Q: What surface does this antibody Fv cover on its target, a ChrR-like cupin domain-containing protein from the Terrabacteria group?

Target: MAYRYILDLQQEATIQAKEVVSRLLHREGGVRTRIFAFDAGQELAAHSAAHPAILQVLSGQGRLTLGEAKPGTWVHMPAGLVHAIRAESPLTLLLISLPKE

Starting Fv: VH: QVQLVQSGAEVKKPGSSVKVSCKASGGTFNLYLFSWVRQAPGQGLEYLGYIVPILDMENYNEKFKGRVTITADKSTSTAYMELSSLRSEDTAVYYCARQWFVGALASRSEYVWGQGTMVTVSS VL: DVVMTQSPLSLPVTLGQPASISCRSSQSSVYFGVLNILNWFQQRPGQSPRRLIYKVPYRDSGVPDRFSGSGSGTDFTLKISRVEAEDVGVYYCMQRLGGTFTFGQGTKLEIK

Structure prediction before any mutation:
Amino acid sequence: MAYRYILDLQQEATIQAKEVVSRLLHREGGVRTRIFAFDAGQELAAHSAAHPAILQVLSGQGRLTLGEAKPGTWVHMPAGLVHAIRAESPLTLLLISLPKE
Amino acid sequence: QVQLVQSGAEVKKPGSSVKVSCKASGGTFNLYLFSWVRQAPGQGLEYLGYIVPILDMENYNEKFKGRVTITADKSTSTAYMELSSLRSEDTAVYYCARQWFVGALASRSEYVWGQGTMVTVSS
Amino acid sequence: DVVMTQSPLSLPVTLGQPASISCRSSQSSVYFGVLNILNWFQQRPGQSPRRLIYKVPYRDSGVPDRFSGSGSGTDFTLKISRVEAEDVGVYYCMQRLGGTFTFGQGTKLEIK
């Protein structure tokens, strides 16, 4: 039995000045887990994916196409949904890409 | 300073495949979205798909579903487009283009096209 | 699917005169409730396309201020205040909607 254990997700990506840090944490069974750390003012441009995904905000403040992003914000995004992210403060979030249904 | 250099012209037979490369210089490869657009002789522009390297994500025009594959190689800063089961109507110039994907909003003015790759499909 | 319709498809213009090109989308291009994701590209004879206007109305870097974009929702316009010889070419609108890119048919601008 294999498993992945991360005690503190916030240790996996550090805010870097004027950057967006991206790190793949785990990939198995068609599921990909990636952490992002945005400096304030950074963003990912509008896009969509062929796979559904879950976005979970861990810390900071930001703006999604879908609404406000703050600690505890959780979003399920169906495949094909256009979305973007803008950090208003230093922002850390988790993106979990799911298999197609 | 920023350039997209595409592979050279190709002549292909129907039923075969073509893979066009697009090497990016300048800037950080992961900061961009790379798209592919074609133009048949005397026709308008037609979108094929794009890849977002930082997300390991592709998106395709449904019209080309199953025939087009877009990939990227971060180590060589190169994006690729492969079109399979070629037909005579696939004769076109194939362009790659790069646009800003990651960064502060004020710096997002860059949009660059490659020089184009002529693909001729003939018997 | 999104359809982008340009008008006119052929636009002969006298040097120094204004030109106007319309683009209509079958679906709204409003993004973030306030942003238009409509772009304009120019393709000069024998060259790759280049972007003129992004997310209407913003002009791309190095684009002369005689080019302007306007509109919202489904109706957009590219204007050239005074046409110059180097403006000859084909102009395309492009919308990013549903995660894909859709081009209009193109408008060929010619000098009379």

A: It covers a strand running into a loop, from Gln42 to Ala49, and nearby residues including Val20, Arg34, Phe36 and Ala84. Binder residues carry HC or LC for heavy or light chain, and all others are the target's. Numbering is sequential along each chain. All structures and binding effects here are computed, not measured.

Q: How does the first candidate, HC V102R/R108I with LC G99H, fare?

A: HC Val102 rests against Val20 and Leu44, HC Arg108 grazes Glu43, and LC Gly99 brushes Ser48 and Val82. The candidate is predicted to bind far worse than the start, with no reliable pose. A charged arginine may suit that hydrophobic patch poorly, but the three changes cannot be separated.

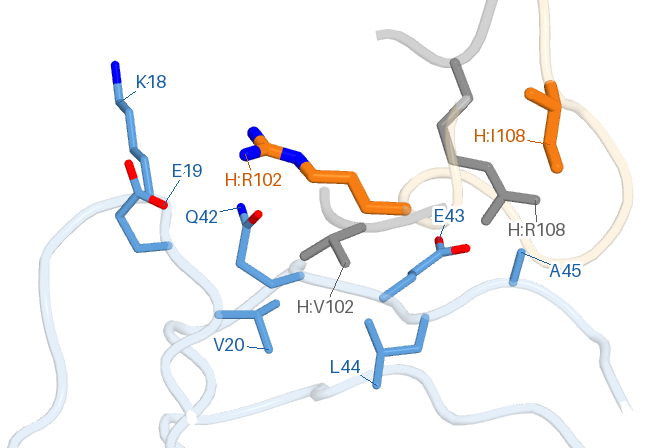
HC V102R/R108I near target Val20, Glu43 and Leu44, with old side chains gray, new ones orange and target residues blue. In every panel, a dashed line is a polar contact in that particular model; the text goes by what most predictions agree on, which may be fewer bonds.

Q: What about HC L55V?

A: HC Leu55, in CDR-H2, lies against Phe36 and His47. Valine comes out behind in the prediction. It keeps both partners, and neighbouring residues even gain contacts, so the cause is unclear. Perhaps leucine's longer reach fits the two rings better.

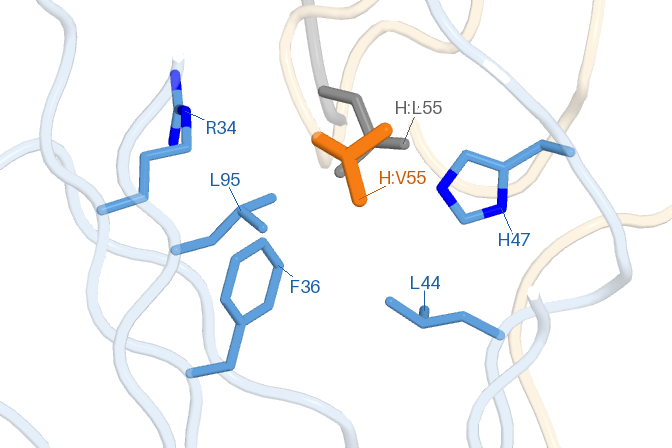
HC L55V beside target Phe36, His47 and Leu95.

Q: And HC S107R?

A: HC Ser107, in CDR-H3, has no lasting contact with the target. The prediction is about level with the start. Arginine finds no steady partner either, which probably explains why the added charge matters little.

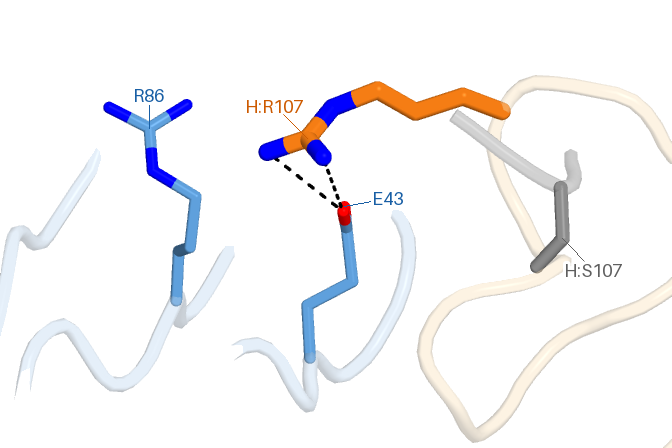
HC S107R with target Glu43 and Arg86, the old binder overlaid on the new pose.

Q: What does LC R96Y do?

A: LC Arg96, in CDR-L3, only skims Ala46. Predicted binding stays about the same. Tyrosine leans on His47 and hydrogen-bonds to the Ser48 backbone, while HC Trp100 gains contact with Glu43 and Ala45. The contacts do not explain why these additions bring no advantage.

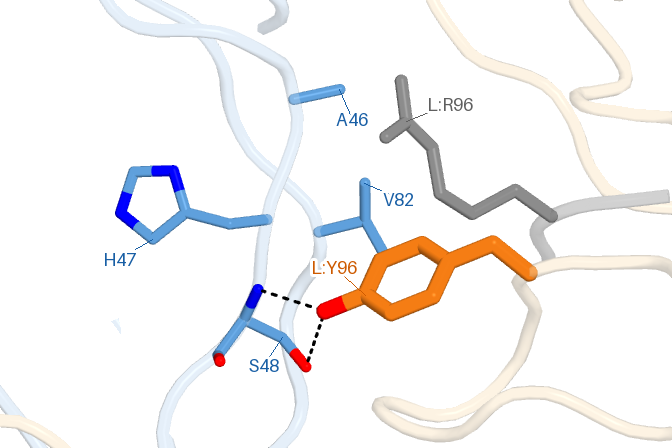
LC R96Y with target Ala46, His47 and Ser48.

Q: Suppose LC R96Y comes with HC I54F/L55T?

A: HC Ile54 touches Ser22, HC Leu55 meets Phe36 and His47, and LC Arg96 grazes Ala46. This combination is predicted to bind worse. HC Phe54 spreads over Val20, Ser22, Phe36 and Leu44, and LC Tyr96 repeats its earlier contacts. HC Thr55 keeps Phe36 and bonds to Arg34 through its own backbone, but loses His47, while the HC Asp56 backbone loses its hydrogen bond to Arg32. Since LC R96Y alone is neutral, the heavy-chain pair is the likelier cause, consistent with a cost for shortening HC Leu55.

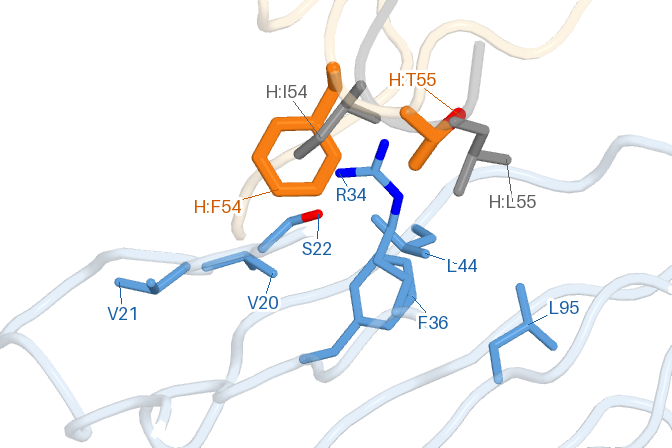
HC I54F/L55T among target Val20, Ser22, Arg34, Phe36 and Leu44.

Q: How about HC M57D/F101S/R108H?

A: HC Met57 lies along His47, Ser48 and Ala49. HC Phe101 nestles against Leu44, Ala45 and His47 and shares a backbone hydrogen bond with Ala45, while HC Arg108 brushes Glu43. The candidate comes out far behind in the prediction, and no dependable pose emerges. Losing the central aromatic ring is a plausible cause, though that change is not isolated.

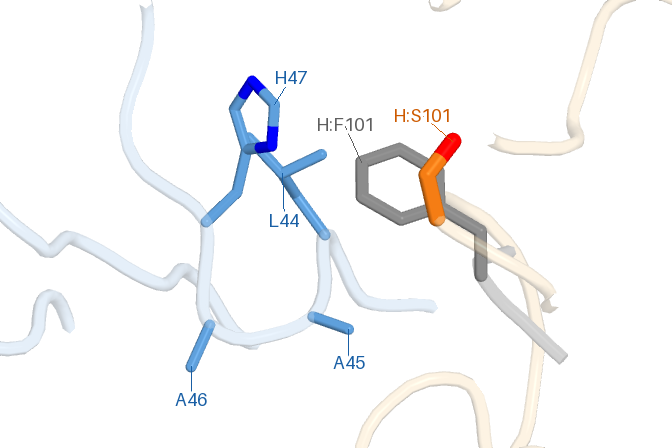
HC F101S beside target Leu44, Ala45 and His47.

Q: What happens with HC G103H and LC R96V/G98S?

A: HC Gly103 hydrogen-bonds to Glu43, backbone to backbone. LC Arg96 lightly touches Ala46, and LC Gly98 skims Ser48, Gly80 and Val82. Predicted binding is far worse, and the placement is too uncertain to read contacts from. Replacing two glycines could restrict the shapes these loops can take, but no single change can be blamed.

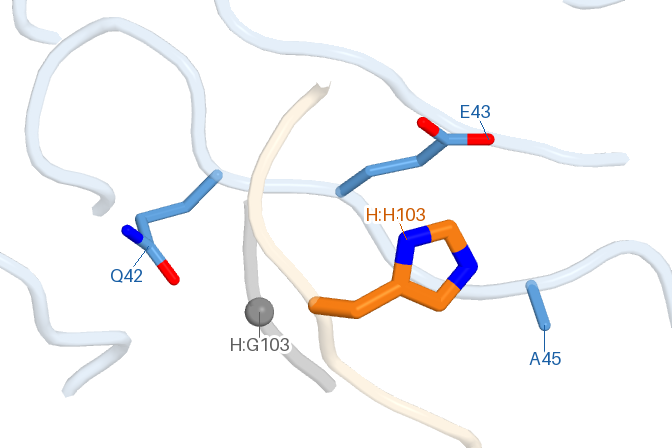
HC G103H with target Gln42, Glu43 and Ala45.

Q: And HC F101T/G103T with LC F32Y?

A: HC Phe101 covers Leu44, Ala45 and His47, HC Gly103 pairs with the Glu43 backbone, and LC Phe32 rests on Ala84. In the prediction, this candidate falls far behind the start and has no trustworthy pose. Two beta-branched threonines, one replacing a ring, may disturb how CDR-H3 lies along the strand, although the light-chain change could contribute.

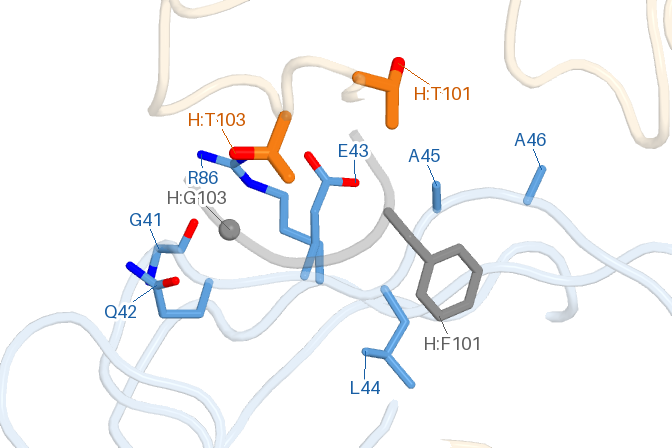
HC F101T/G103T near target Glu43, Leu44 and Ala45, the variant overlaid on the earlier design's pose.

Q: Where does HC D56Y/G103L/L105Y land?

A: HC Asp56 forms a salt bridge with Arg34, and its backbone hydrogen-bonds to Arg32. HC Gly103 bonds to the backbone of Glu43, which HC Leu105 also presses against. The candidate is predicted to bind far worse, with no credible arrangement on the target. Removing an acid beside two arginines while adding bulk in two loops may be too much to accommodate.

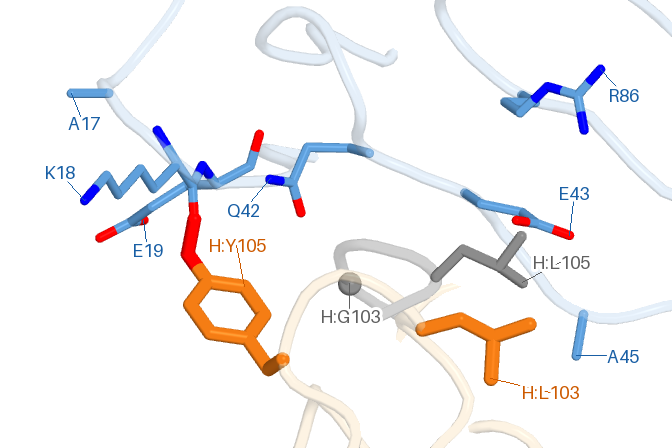
HC G103L/L105Y with target Gln42, Glu43 and Ala45.

Q: What does HC M57V do?

A: HC Met57 stretches across His47, Ser48 and Ala49. Valine comes out ahead in the prediction, so this candidate replaces the start as the running best. HC Val57 keeps only Ala49, while HC Tyr50 gains contact with His47. A compact, less flexible hydrophobic side chain may let this target loop settle more comfortably against CDR-H2.

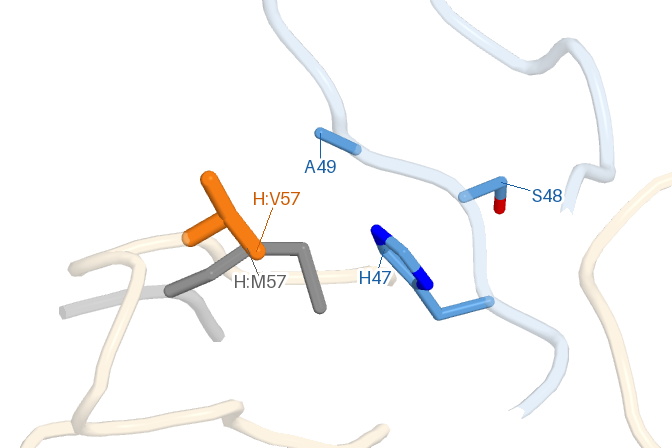
HC M57V beside target His47, Ser48 and Ala49.

Q: On that background, what about HC A104S/S107R with LC L97N?

A: The HC Ala104 backbone hydrogen-bonds to Gln42, while HC Ser107 and LC Leu97 have no steady partners. The candidate is predicted to bind better and becomes the running best, carrying all three changes forward with HC M57V. HC Ser104 only brushes Gly41 and Gln42, LC Asn97 grazes Val82, and HC Arg107 makes no lasting contact. These contacts do not explain the gain, which might arise through loop shape. HC S107R alone is neutral in the starting design, but each change's share here is unknown.

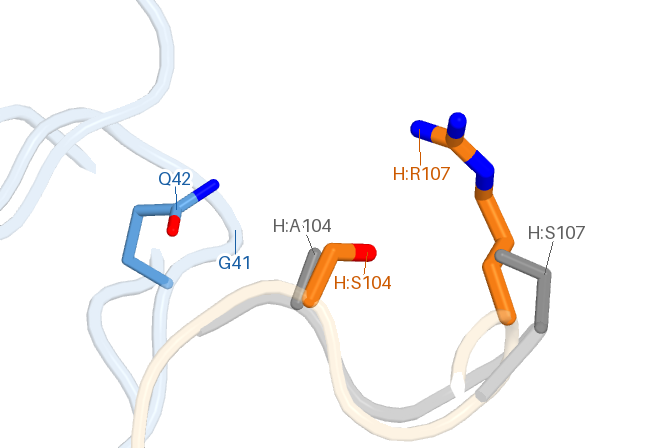
HC A104S/S107R with target Gly41 and Gln42.

Q: How does HC G103K compare?

A: HC Gly103 still has its backbone hydrogen bond to Glu43. Lysine comes out about even with the running best in the prediction and is not kept. It preserves that bond and lies against Glu43 and Ala45, and HC Arg107 gains a hydrogen bond to Gln42. However, HC Leu105 loses Glu43 and Ala45, and HC Val102 loses Leu44, so gains and losses may cancel. Glycine thus appears dispensable here, at least in this background.

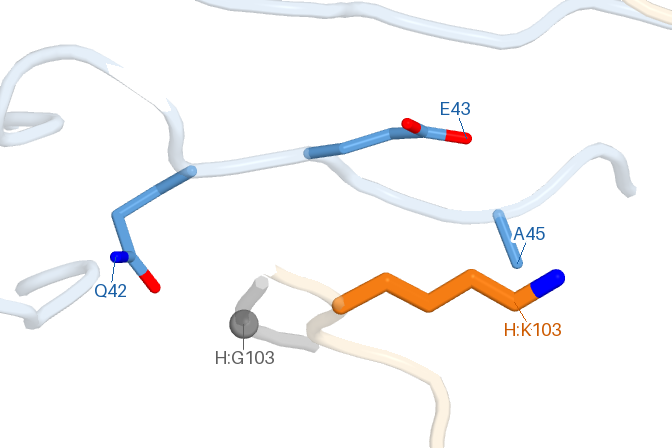
HC G103K beside target Gln42, Glu43 and Ala45.

Q: What happens with LC F32Q/Y58N/R96F?

A: In the running best, LC Phe32 sits against Arg63, Leu64, Ala84, Ile85 and Arg86. LC Arg96 hydrogen-bonds to the Ala46 backbone, and LC Tyr58 has no stable contact. The candidate is predicted to bind worse, and the Fv shifts. LC Gln32 merely grazes Thr65, LC Asn58 finds no partner, and LC Phe96 meets Ala46, His47 and Val82. Some contacts appear elsewhere, but LC Tyr31 loses Glu43 and Ala46. Removing the LC Phe32 ring from its broad patch is a likely contributor, though it is not tested alone.

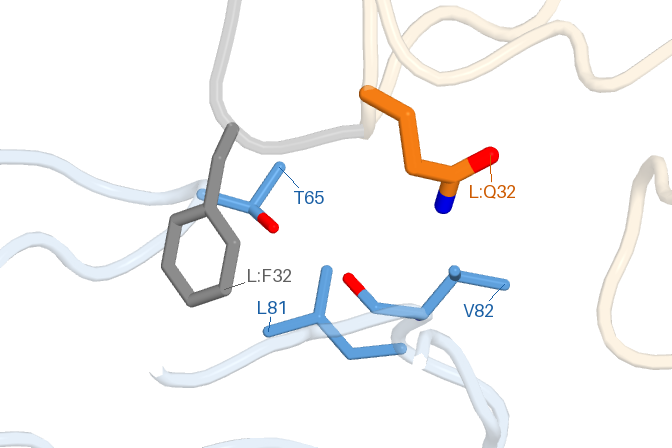
LC F32Q with target Thr65, Leu81 and Val82, the old binder overlaid on the new pose.

Q: And HC A106D?

A: HC Ala106 has no steady hold on the target. Predicted binding is essentially unchanged, and the running best stands. Aspartate also finds no partner, probably because this position lies outside the interface. The salt bridge that HC Asp56 now makes with Arg32 disappears, as does the contact of LC Tyr31 with Ala84, without evident cost.

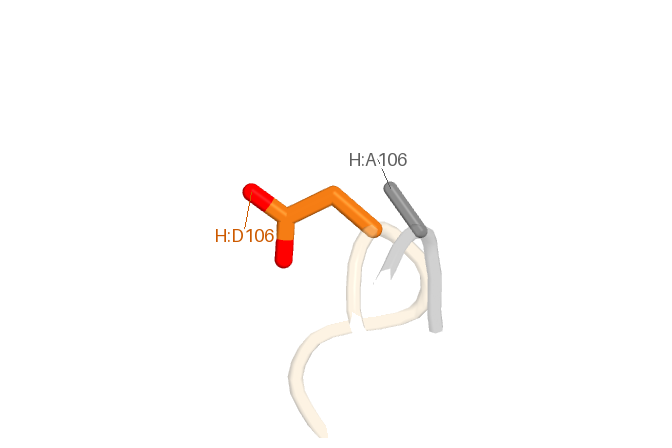
HC A106D, with no target residue near enough to draw.

Q: What about HC I54T with LC N97F/G98R?

A: HC Ile54 rests on Ser22 and Phe36, and its backbone hydrogen-bonds to Arg34. LC Asn97 brushes Val82, and LC Gly98 skims Ala46, His47 and Val82. The prediction puts this candidate far behind the running best, in a shifted pose. HC Thr54 retains only the backbone bond, LC Phe97 has no steady contact, and LC Arg98 just reaches Val82. Despite gains such as a salt bridge from LC Lys55 to Glu43, HC Tyr50 loses its hydrogen bond to Ser48, HC Leu55 leaves His47, and HC Asp56 loses its backbone bond to Arg32. Reduced hydrophobic contact and a bulkier CDR-L3 may together displace the Fv.

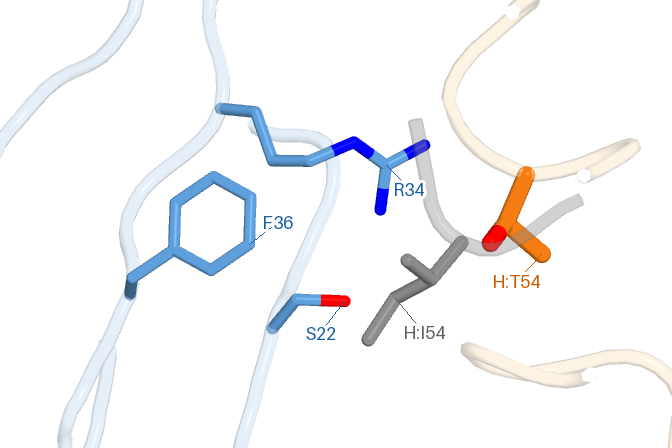
HC I54T beside target Ser22, Arg34 and Phe36.

Q: Which design is best overall?

A: The one carrying HC M57V/A104S/S107R and LC L97N. It is predicted to bind far better than the start, with moderate confidence in the modelled interface.

Its sequence: VH: QVQLVQSGAEVKKPGSSVKVSCKASGGTFNLYLFSWVRQAPGQGLEYLGYIVPILDVENYNEKFKGRVTITADKSTSTAYMELSSLRSEDTAVYYCARQWFVGSLARRSEYVWGQGTMVTVSS VL: DVVMTQSPLSLPVTLGQPASISCRSSQSSVYFGVLNILNWFQQRPGQSPRRLIYKVPYRDSGVPDRFSGSGSGTDFTLKISRVEAEDVGVYYCMQRNGGTFTFGQGTKLEIK

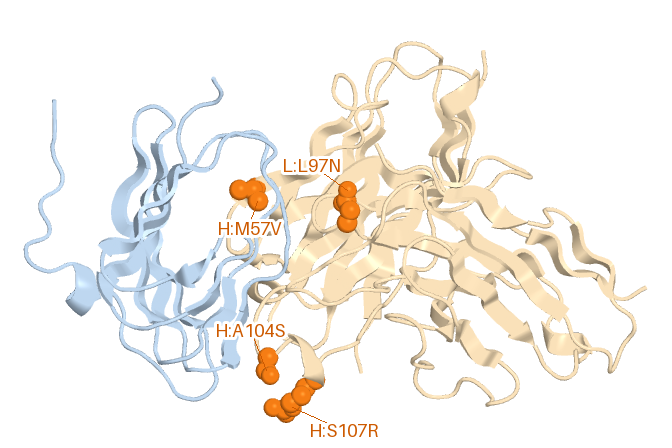
The whole final complex, with the target pale blue, the binder pale orange and side chains that differ from the start as orange spheres.

Q: What does this target want from a binder?

A: The predictions favor a CDR-H3 that pairs with the backbone of Glu43 and Ala45, with aromatic HC Phe101 and hydrophobic HC Val102 covering the area around Leu44. In CDR-H2, they favor hydrophobic HC Ile54 and HC Leu55 against Phe36, and compact HC Val57 by Ala49. The best design also keeps acidic HC Asp56 by Arg32, hydrogen bonds from HC Tyr50 and HC Asn59 to Ser48, and the rings of LC Tyr31 and LC Phe32 around Ala84. At the edge, polar HC Ser104, HC Arg107 and LC Asn97 are favored as a set.

The preferences at HC positions 55 and 57 rest on single changes, while the rest are inferred from contacts and combinations. The predictions argue against shortening HC Leu55, and against combinations that remove interface rings, put charge on the hydrophobic patch or crowd CDR-L3. Extra contacts alone do not ensure better predicted binding.